Side-chain swaps in a nanobody modelled against thiamine diphosphokinase

The starting design is a 125-residue nanobody (VHH) that sits with its CDR2 and CDR3 loops against strands of thiamine diphosphokinase from Alphaproteobacteria. All structures and outcomes here come from computational prediction of the interface, and none has been confirmed by experiment.

Target sequence: MSSSTETLFRYDTPVILVGASPVPISETLSALPANWPVLAADGGANALLDLDRRPAMVIGDMDSARGLPDDLPRLALDGQDDTDLQKCLARIETPLLVGLGFLDGRFDHALAAMHALMVLDHQQPVMLVGTHDVVLRLCGDVTFDAEAGSRVSIWPLGTQDFGPSEGLRWQLDGLQMAPGALIGTSNEATGGPVSIRAGAGQGYAVILPRVAMPRLLEAVTPSAV

Starting nanobody: DVQLVESGGGLVNPGGSLRLSCAASGRTLSNFLTGWFRQAPGKEREFVVAIYRDGILYDAVSLEGRFTISRDNAKNTVYLQINSLRPEDTAVYYCASQDLAGGLITLKAEDYDYWGQGTLVTVSS

This is the structural model for those sequences.
């Protein structure tokens, strides 16, 4: 684990970060509070500008971003990390980061996004919203409502113990999950509250269809005005 | 076209606190990167902390979380709260503001367009 002396941006509110991969940006942003800052990772700036939306700043090494307005603020990052998402996550402190444009298009981008979630050294939730799925990274317990029959996948981001669960067709109690060992894909909501209790471990992600995004936001958004 | 005036400096005991103010006139600070530098006797001017819109920009290692910046848009004023003061915090504190029209966010003093005259903070030993 590197000891960094680098610059850090801190926000007291959730932050939206937009990348370059396909995602319905306008529809997704409309479902999020308008007062949450919108930032761009490299080529995500071009995607926003193509929609006549201006990010508050652009973060990254600018390899994928082209033709940006001269007055668009930029935070250039020295290349310690391999991916745009990983670089941004290392420099943004926020109670919740909501990423769009990191999951779809190329499969290696989705793998890189999961890797970025695995290497986080903090406990704050990170939500990645794609065209088909929402991925929510967590280090502790969560409760959220889900419609009966909804797919709920549980994906370990390291070795992770689970206690009693509620609202899922298959019980999590007593399971230890880990990449390369036991994973929890294709569990199913029974309707109403889903409760996941996390024991010792390095964290996990829940993966649901995109339509579940508002319910997951309710579960992890700080009380805000 | 922006003028910055600092206030709130003075003599304090170790462990004490101070709140510095930076009042701006001419233009609003809400769209500028505005923050604080300090210069101890015999040392170069160093970055402390800055604010841009809703984000706070800081060097996580050098400040250890004792410095808190805030902004009051109605008063066009930026504040620096300094807690747990130590003798090594003795310095002239300068408010500085950078117009981001050039696009690049930096911590370098040479990139800041507007400067106040400074306010002296002395921590007794």
């Amino acid at each position: 684990m590197s000891s960094s002396t680098e610059t850090l941006f801190r926000y007291d509110t959730p932050v939206i970060l937009v990348g370059a991969s396909p995602v319905p940006i306008s529809e997704t942003l409309s479902a999020l509070p308008a007062n949450w800052p919108v930032l761009a990772a490299d080529g995500g700036a071009n995607a926003l500008l193509d929609l006549d939306r201006r990010p508050a700043m652009v973060i990254g090494d600018m390899d994928s971003a082209r033709g940006l307005p001269d007055d668009l603020p930029r935070l250039a990052l020295d290349g310690q990390d391999d991916t745009d998402l990983q670089k941004c996550l290392a420099r943004i402190e926020t109670p919740l980061l909501v990423g769009l444009g990191f999951l779809d298009g190329r499969f290696d981008h989705a793998l890189a996004a999961m890797h970025a979630l695995m290497v986080l050294d903090h406990q704050q939730p990170v939500m990645l919203v794609g065209t088909h799925d929402v991925v929510l990274r967590l280090c502790g317990d969560v409760t959220f409502d889900a419609e009966a029959g909804s797919r709920v996948s549980i994906w370990p981001l390291g070795t992770q113990d689970f206690g009693p669960s509620e609202g899922l067709r298959w019980q999590l109690d007593g399971l230890q999950m880990a990449p390369g060992a036991l994973i929890g894909t294709s569990n199913e909501a029974t309707g109403g509250p889903v409760s996941i209790r996390a024991g010792a471990g390095q964290g996990y992600a829940v993966i649901l269809p995109r339509v579940a995004m508002p319910r997951l936001l309710e579960a992890v958004t700080p009380s805000a005005v | 076209d922006v003028q910055l005036v600092e206030s709130g400096g003075g003599l304090v005991n170790p462990g004490g606190s101070l709140r510095l103010s930076c009042a701006a006139s001419g233009r609003t600070l809400s769209n500028f990167l505005t923050g604080w530098f300090r210069q101890a006797p015999g040392k170069e001017r160093e970055f402390v902390v800055a604010i841009y819109r809703d984000g706070i920009l800081y060097d996580a290692v050098s400040l250890e979380g004792r410095f808190t910046i805030s902004r009051d848009n109605a008063k066009n004023t930026v504040y620096l709260q300094i807690n747990s003061l130590r003798p090594e915090d003795t310095a002239v504190y300068y408010c500085a503001s950078q117009d981001l029209a050039g696009g690049l966010i930096t911590l370098k003093a040479e990139d800041y367009d507007y400067w106040g005259q400074g306010t002296l903070v002395t921590v007794s030993s």

Numbering runs sequentially along each chain and follows no antibody scheme. In CDR2, binder Ile56 and Tyr58 form backbone-to-backbone hydrogen bonds with target Arg10 and Leu8, respectively. In CDR3, binder Gly103 and Ile105 pair with the backbone of target Arg74, while the Ile105 side chain rests against target Phe9, Met57 and Pro73. Each round starts from the best design so far, which I call the template.

Round 1 combines I56N and L57I in CDR2. Binder Ile56 pairs with the backbone of target Arg10, and binder Leu57 lies against target Thr7 and Phe9. The variant scores far below the template. It cannot be placed on the target with confidence, so there are no new contacts to read. A polar residue at 56 or beta branching at 57 might disturb the strand pairing, but the two effects cannot be separated.

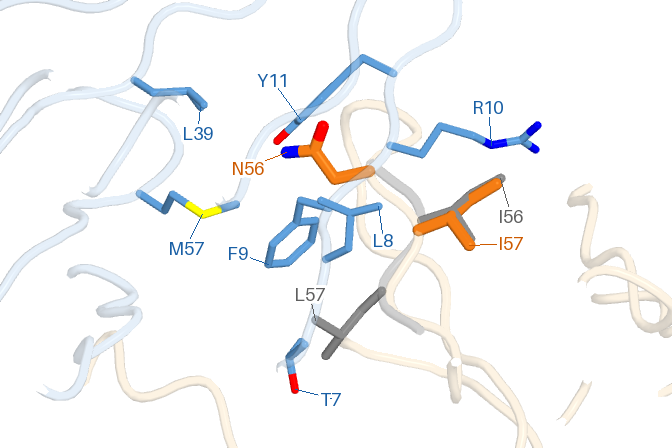
I56N and L57I laid onto the earlier design's pose near target Thr7, Phe9 and Arg10, with old side chains in gray, new ones in orange and target residues in blue. Here and below, any dashes link polar atoms that lie close in one sampled model; a bond that most other predictions lack is treated as absent in the text.

Round 2 tries Y58L. Besides its backbone bond, binder Tyr58 leans on target Leu8 and Arg10 and hydrogen bonds to target Glu93. The swap is predicted to impair binding severely, and no reliable placement emerges. Leucine has neither the ring nor the hydroxyl, and this template seems to depend on what they supply.

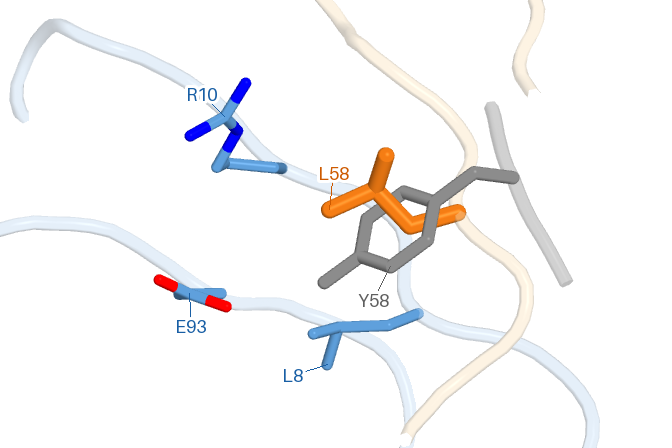
Y58L beside target Leu8, Arg10 and Glu93.

In round 3, Y52F removes the hydroxyl from binder Tyr52, which hydrogen bonds to the backbone of target Ala56 and contacts target Met57 and Pro73. The swap is predicted to be harmless, ranking about level with the template, and is not carried forward. The new ring rests on target Phe9 and Pro73 without the hydrogen bond, suggesting that nonpolar contact is enough here.

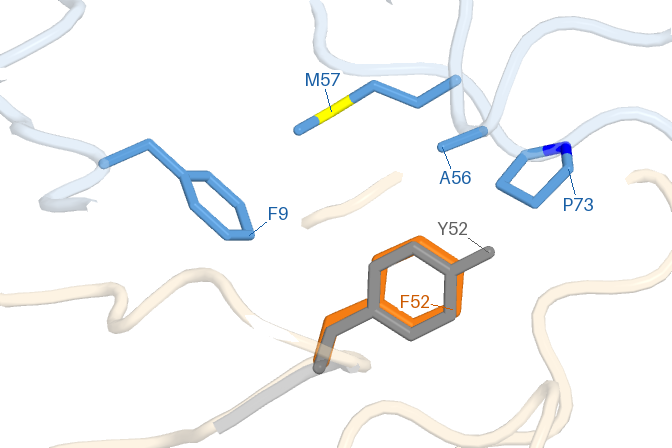
Y52F among target Phe9, Ala56, Met57 and Pro73.

Round 4 moves to CDR1 with F32D, where binder Phe32 has no steady contact with the target. This variant ranks higher and becomes the template. Asp32 has no steady contact either, so the contacts do not explain the gain.

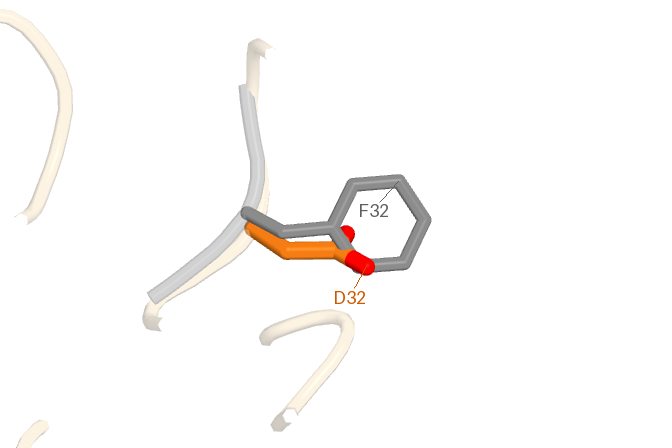
F32D, with no target residue close enough to be drawn.

Round 5 pairs Y58L with L107A. Binder Tyr58 engages target Leu8, Arg10 and Glu93, while binder Leu107 in CDR3 only grazes target Thr7. Together the swaps score far below the template. The predicted placement is unreliable, perhaps because trimming both side chains leaves too little to hold it, and neither swap can be singled out from this round.

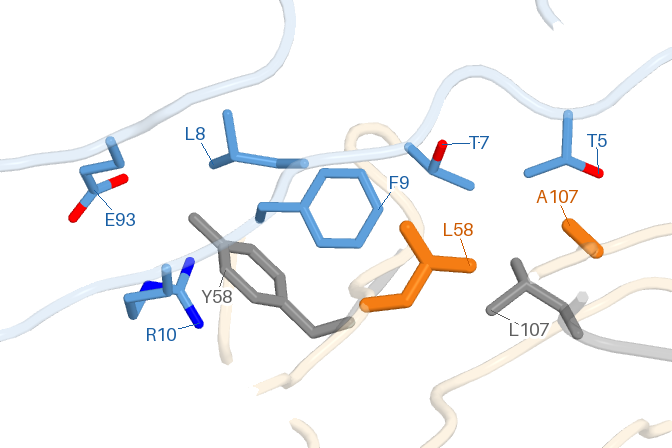
Y58L and L107A near target Thr7, Leu8, Arg10 and Glu93.

Round 6 applies Y58L alone to the template carrying Asp32, again replacing the tyrosine that reaches target Leu8, Arg10 and Glu93. It ranks far lower, with no trustworthy arrangement of the complex. On this template, then, the swap at 58 is enough for a large drop even with binder Leu107 intact.

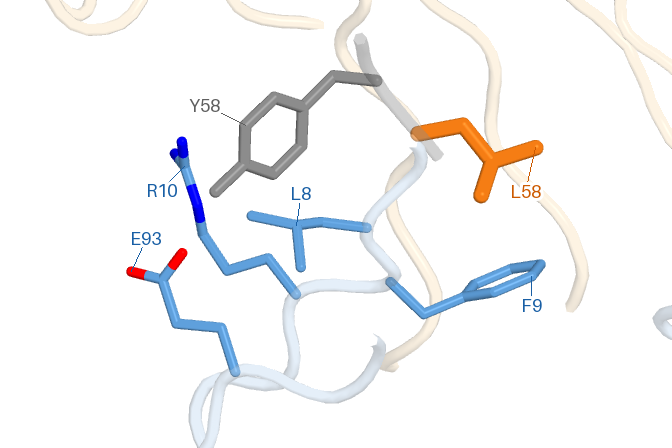
Y58L laid onto the earlier design's pose, with target Leu8, Phe9, Arg10 and Glu93.

Round 7 brings Y52F together with G55A. In this template, binder Tyr52 contacts target Phe9 and Pro73 and bonds to the backbone of target Ala56, while binder Gly55 skims target Phe9, Arg10 and Tyr11. The pair is predicted to improve binding, and both swaps join F32D in the template.

Binder Phe52 keeps the contact with target Pro73, and the new methyl of Ala55 settles against target Phe9 and Tyr11. Nearby, binder Arg53 takes over the bond to target Ala56, and binder Tyr58 gains a hydrogen bond to target Arg10 and closer contact with Glu93. Alanine may fill a small gap and stiffen the loop. Y52F alone made no difference earlier, which points toward G55A, though this round does not isolate it.

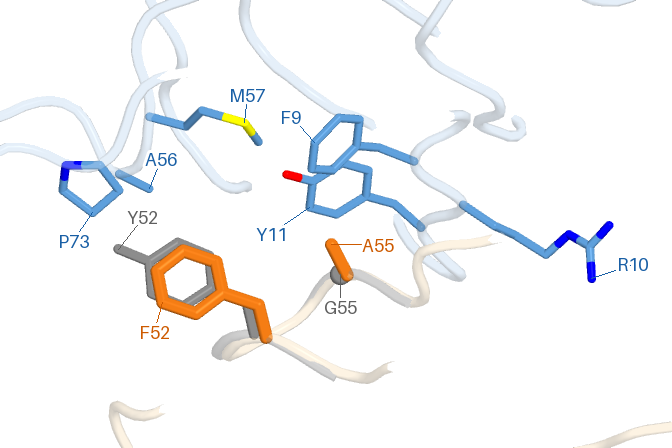
Y52F and G55A with target Phe9, Tyr11, Ala56 and Pro73.

Round 8 tests L107A by itself, with binder Leu107 now resting squarely on target Thr7. The swap is predicted to be very harmful. Alanine hardly reaches that threonine, and the losses spread: binder Tyr58 gives up its bond to target Arg10 and its close fit with Glu93, and binder Gly102 loses a backbone bond to target Arg74. The leucine may therefore help seat both loops.

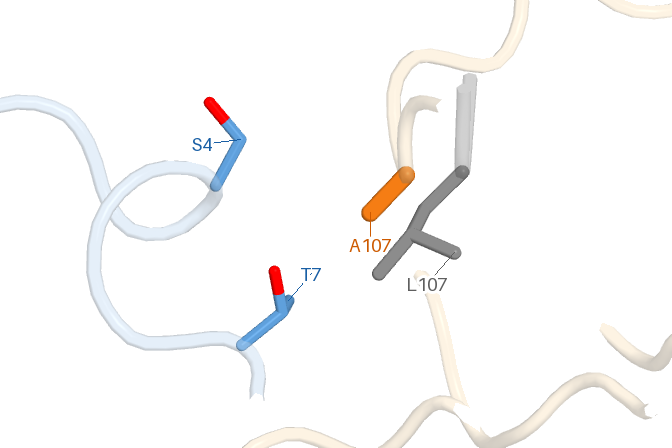
L107A next to target Ser4 and Thr7.

Round 9 puts Y58L on the current template. Here binder Tyr58 pairs with the backbone of target Leu8, contacts target Leu8, Arg10 and Glu93, and hydrogen bonds to the latter two. The variant scores above the template and replaces it.

Leu58 keeps the backbone pairing and the contacts with target Leu8 and Arg10, although the tyrosine's other hydrogen bonds disappear and binder Ala60 loses touch with target Leu8. The contacts alone do not explain the gain. The only difference from the round 6 variant is Y52F with G55A, so that pair plausibly steadies CDR2 enough for a purely nonpolar side chain to serve at 58. A swap's effect can reverse once its neighbours change.

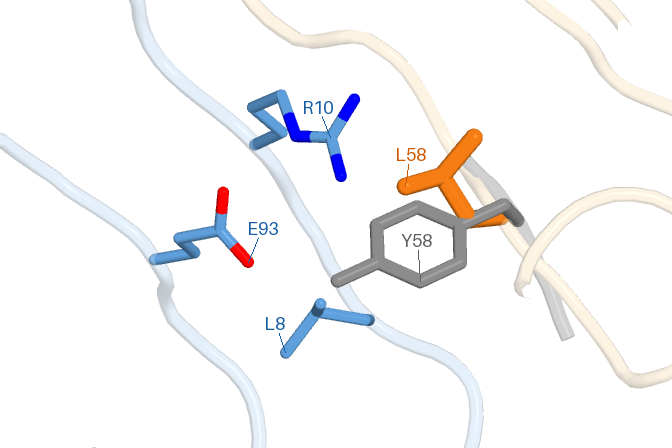
Y58L with target Leu8, Arg10 and Glu93.

Round 10 turns to CDR3 with G103N. Binder Gly103 makes backbone-to-backbone bonds with target Asp70 and Arg74. The variant ranks lower. Asn103 loses those bonds and only brushes target Asp70, Pro73 and Arg74. Its neighbours adjust, with binder Gly102 bonding to target Asp70, binder Leu104 meeting target Arg74 and binder Ile105 reaching target Leu75, but this does not compensate. The close backbone approach probably relies on glycine's small size or conformational freedom.

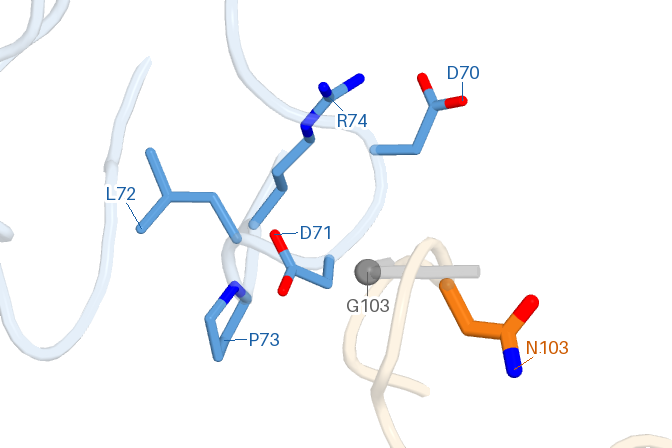
G103N beside the target stretch from Asp70 to Arg74.

In round 11, G103W places a large aromatic ring where that same glycine pairs with target Asp70 and Arg74. It scores far below the template. Trp103 makes only glancing contact with target Asp70, Leu72, Pro73 and Arg74, and the backbone bonds are gone. There seems to be no pocket here to reward the added bulk.

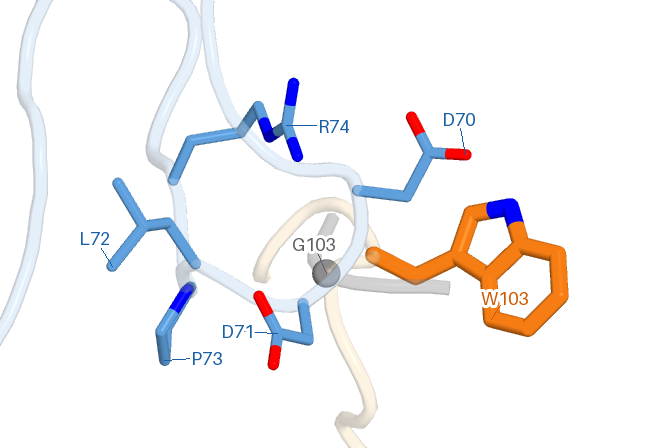
G103W with target Asp70, Asp71, Leu72, Pro73 and Arg74.

Round 12 is L57S, at a binder leucine that lies against target Phe9. The swap is predicted to impair binding greatly. Ser57 still touches that ring, but binder Leu58 loses its side-chain contact with target Leu8. A small polar residue likely covers the phenylalanine poorly and lets the adjoining strand loosen.

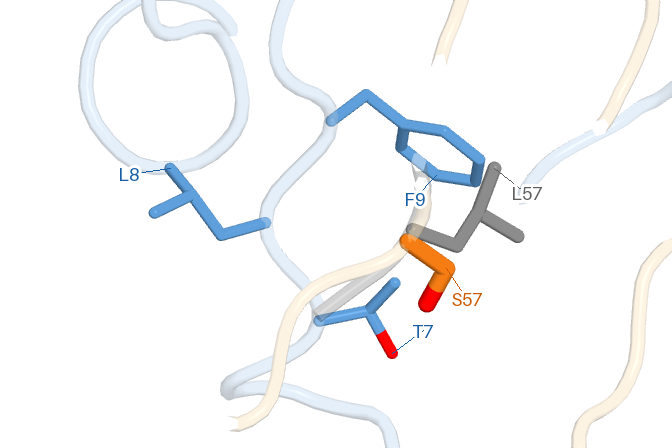
L57S near target Thr7, Leu8 and Phe9.

Round 13 combines G103Q and L104R. Binder Gly103 holds the backbone of target Asp70 and Arg74, while binder Leu104 lightly touches target Arg74 and Ala76. The result scores below the template. Gln103 forfeits the backbone bonds, although binder Arg104 now rests on target Ala76, binder Gly102 bonds to target Asp70 and binder Ile105 meets target Leu75. The resemblance to G103N suggests that losing glycine is the cost, but the arginine's own effect is unknown.

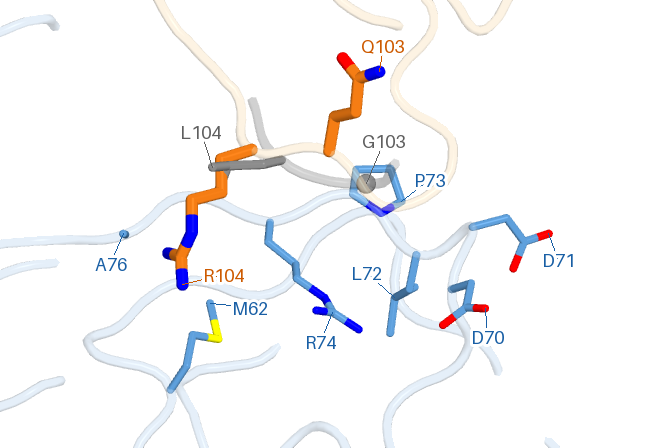
G103Q and L104R near target Asp70, Pro73, Arg74 and Ala76.

Round 14 tries G103L, an aliphatic side chain in place of the glycine bonded to target Asp70 and Arg74. This ranks far lower. Leu103 just skims target Pro73 and Arg74, and binder Gly102 again picks up the bond to target Asp70. Every replacement tried at 103 breaks that position's backbone pairing. The hydrophobic ones may cost more because they find little surface to bury against.

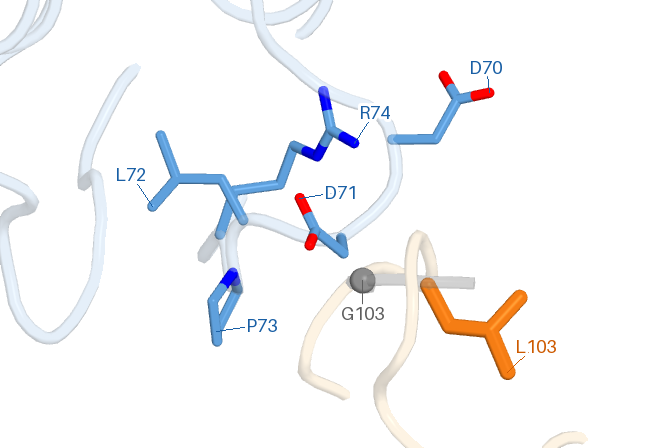
G103L alongside target Asp70 through Arg74.

Round 15 applies A55G, removing the binder methyl group that sits against target Tyr11. The reversal is predicted to be strongly harmful. Gly55 has only faint contact with target Phe9, Arg10 and Tyr11. Further away, binder Gly103 loses its bond to target Asp70 and binder Leu107 comes off target Thr7. This isolates Ala55 as important in the present template, probably through both its fit and its restraint of the loop.

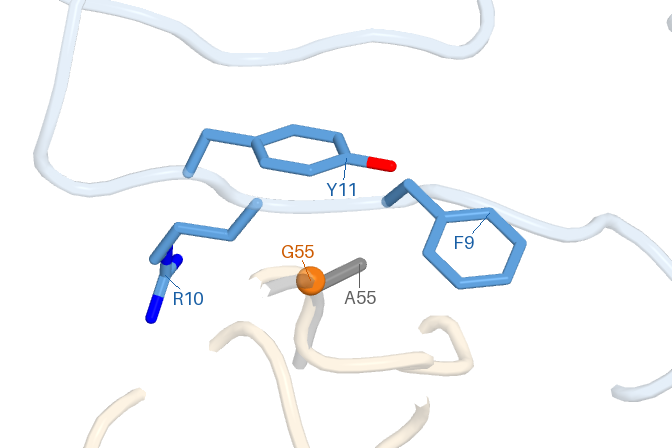
A55G beside target Phe9, Arg10 and Tyr11.

In round 16, L57R puts a long, charged side chain where binder Leu57 covers target Phe9. The variant scores far below the template. Arg57 reaches target Thr7 as well as Phe9, so touching more of the target is evidently not enough. Taken with the serine result, this suggests that the site prefers a nonpolar partner, and partly burying a charge may add to the cost.

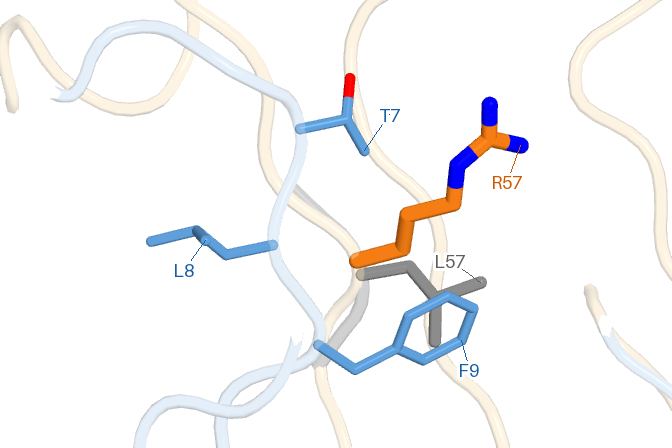
L57R with target Thr7, Leu8 and Phe9.

Round 17 tests I105T. Binder Ile105 nestles among target Phe9, Met57, Pro73 and Arg74 and pairs with the Arg74 backbone. The swap is predicted to impair binding. Thr105 keeps that pairing and adds a hydrogen bond to the same backbone, but the nonpolar contacts vanish. Binder Gly103 also loses its bonds to target Asp70 and Arg74, while binder Leu104 gains contact with target Met62. The added polar bond apparently cannot make up for uncovering the hydrophobic patch.

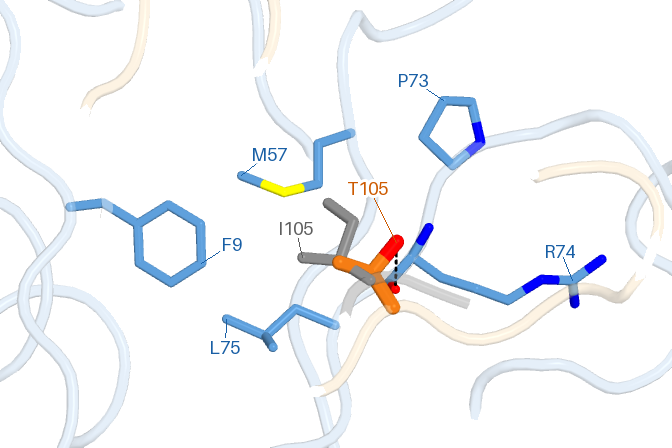
I105T among target Phe9, Met57, Pro73, Arg74 and Leu75.

The best design overall is the template from round 9, which carries F32D, Y52F, G55A and Y58L. It ranks far higher than the starting nanobody, and its interface is predicted with confidence.

Final nanobody: DVQLVESGGGLVNPGGSLRLSCAASGRTLSNDLTGWFRQAPGKEREFVVAIFRDAILLDAVSLEGRFTISRDNAKNTVYLQINSLRPEDTAVYYCASQDLAGGLITLKAEDYDYWGQGTLVTVSS

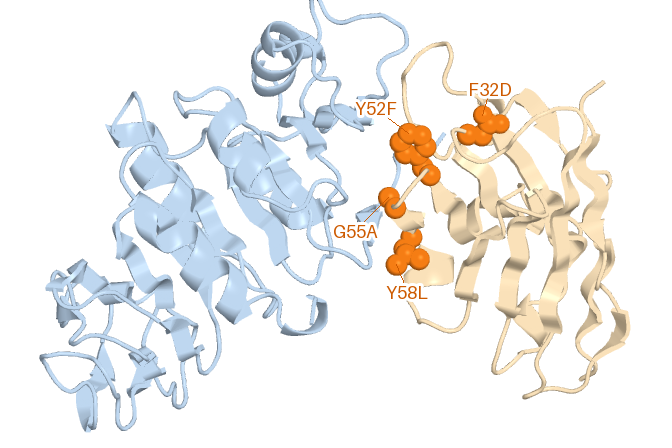
The whole final complex, with the target in pale blue, the binder in pale orange and the side chains that differ from the start as orange spheres.

For this target, the predictions favor a binder that pairs its backbone with two stretches at once. Binder positions 56 and 58 run along target Arg10 and Leu8, while positions 103 and 105 hold target Arg74, with 103 also reaching target Asp70. Nonpolar side chains surround those bonds: Phe52 on target Pro73, a small Ala55 on target Tyr11, Leu57 on target Phe9, Ile105 in the patch formed by target Phe9, Met57 and Pro73, and Leu107 on target Thr7. Leucine is favored over tyrosine at 58 only with Phe52 and Ala55 in place, and Asp32 is favored for reasons the contacts do not show.

The predictions argue against adding a side chain at binder position 103, putting polar or charged residues at 57, placing threonine at 105, or shrinking Ala55 or Leu107. In these models, a new contact or hydrogen bond does not pay when it costs the backbone pairing or the nonpolar cover around it.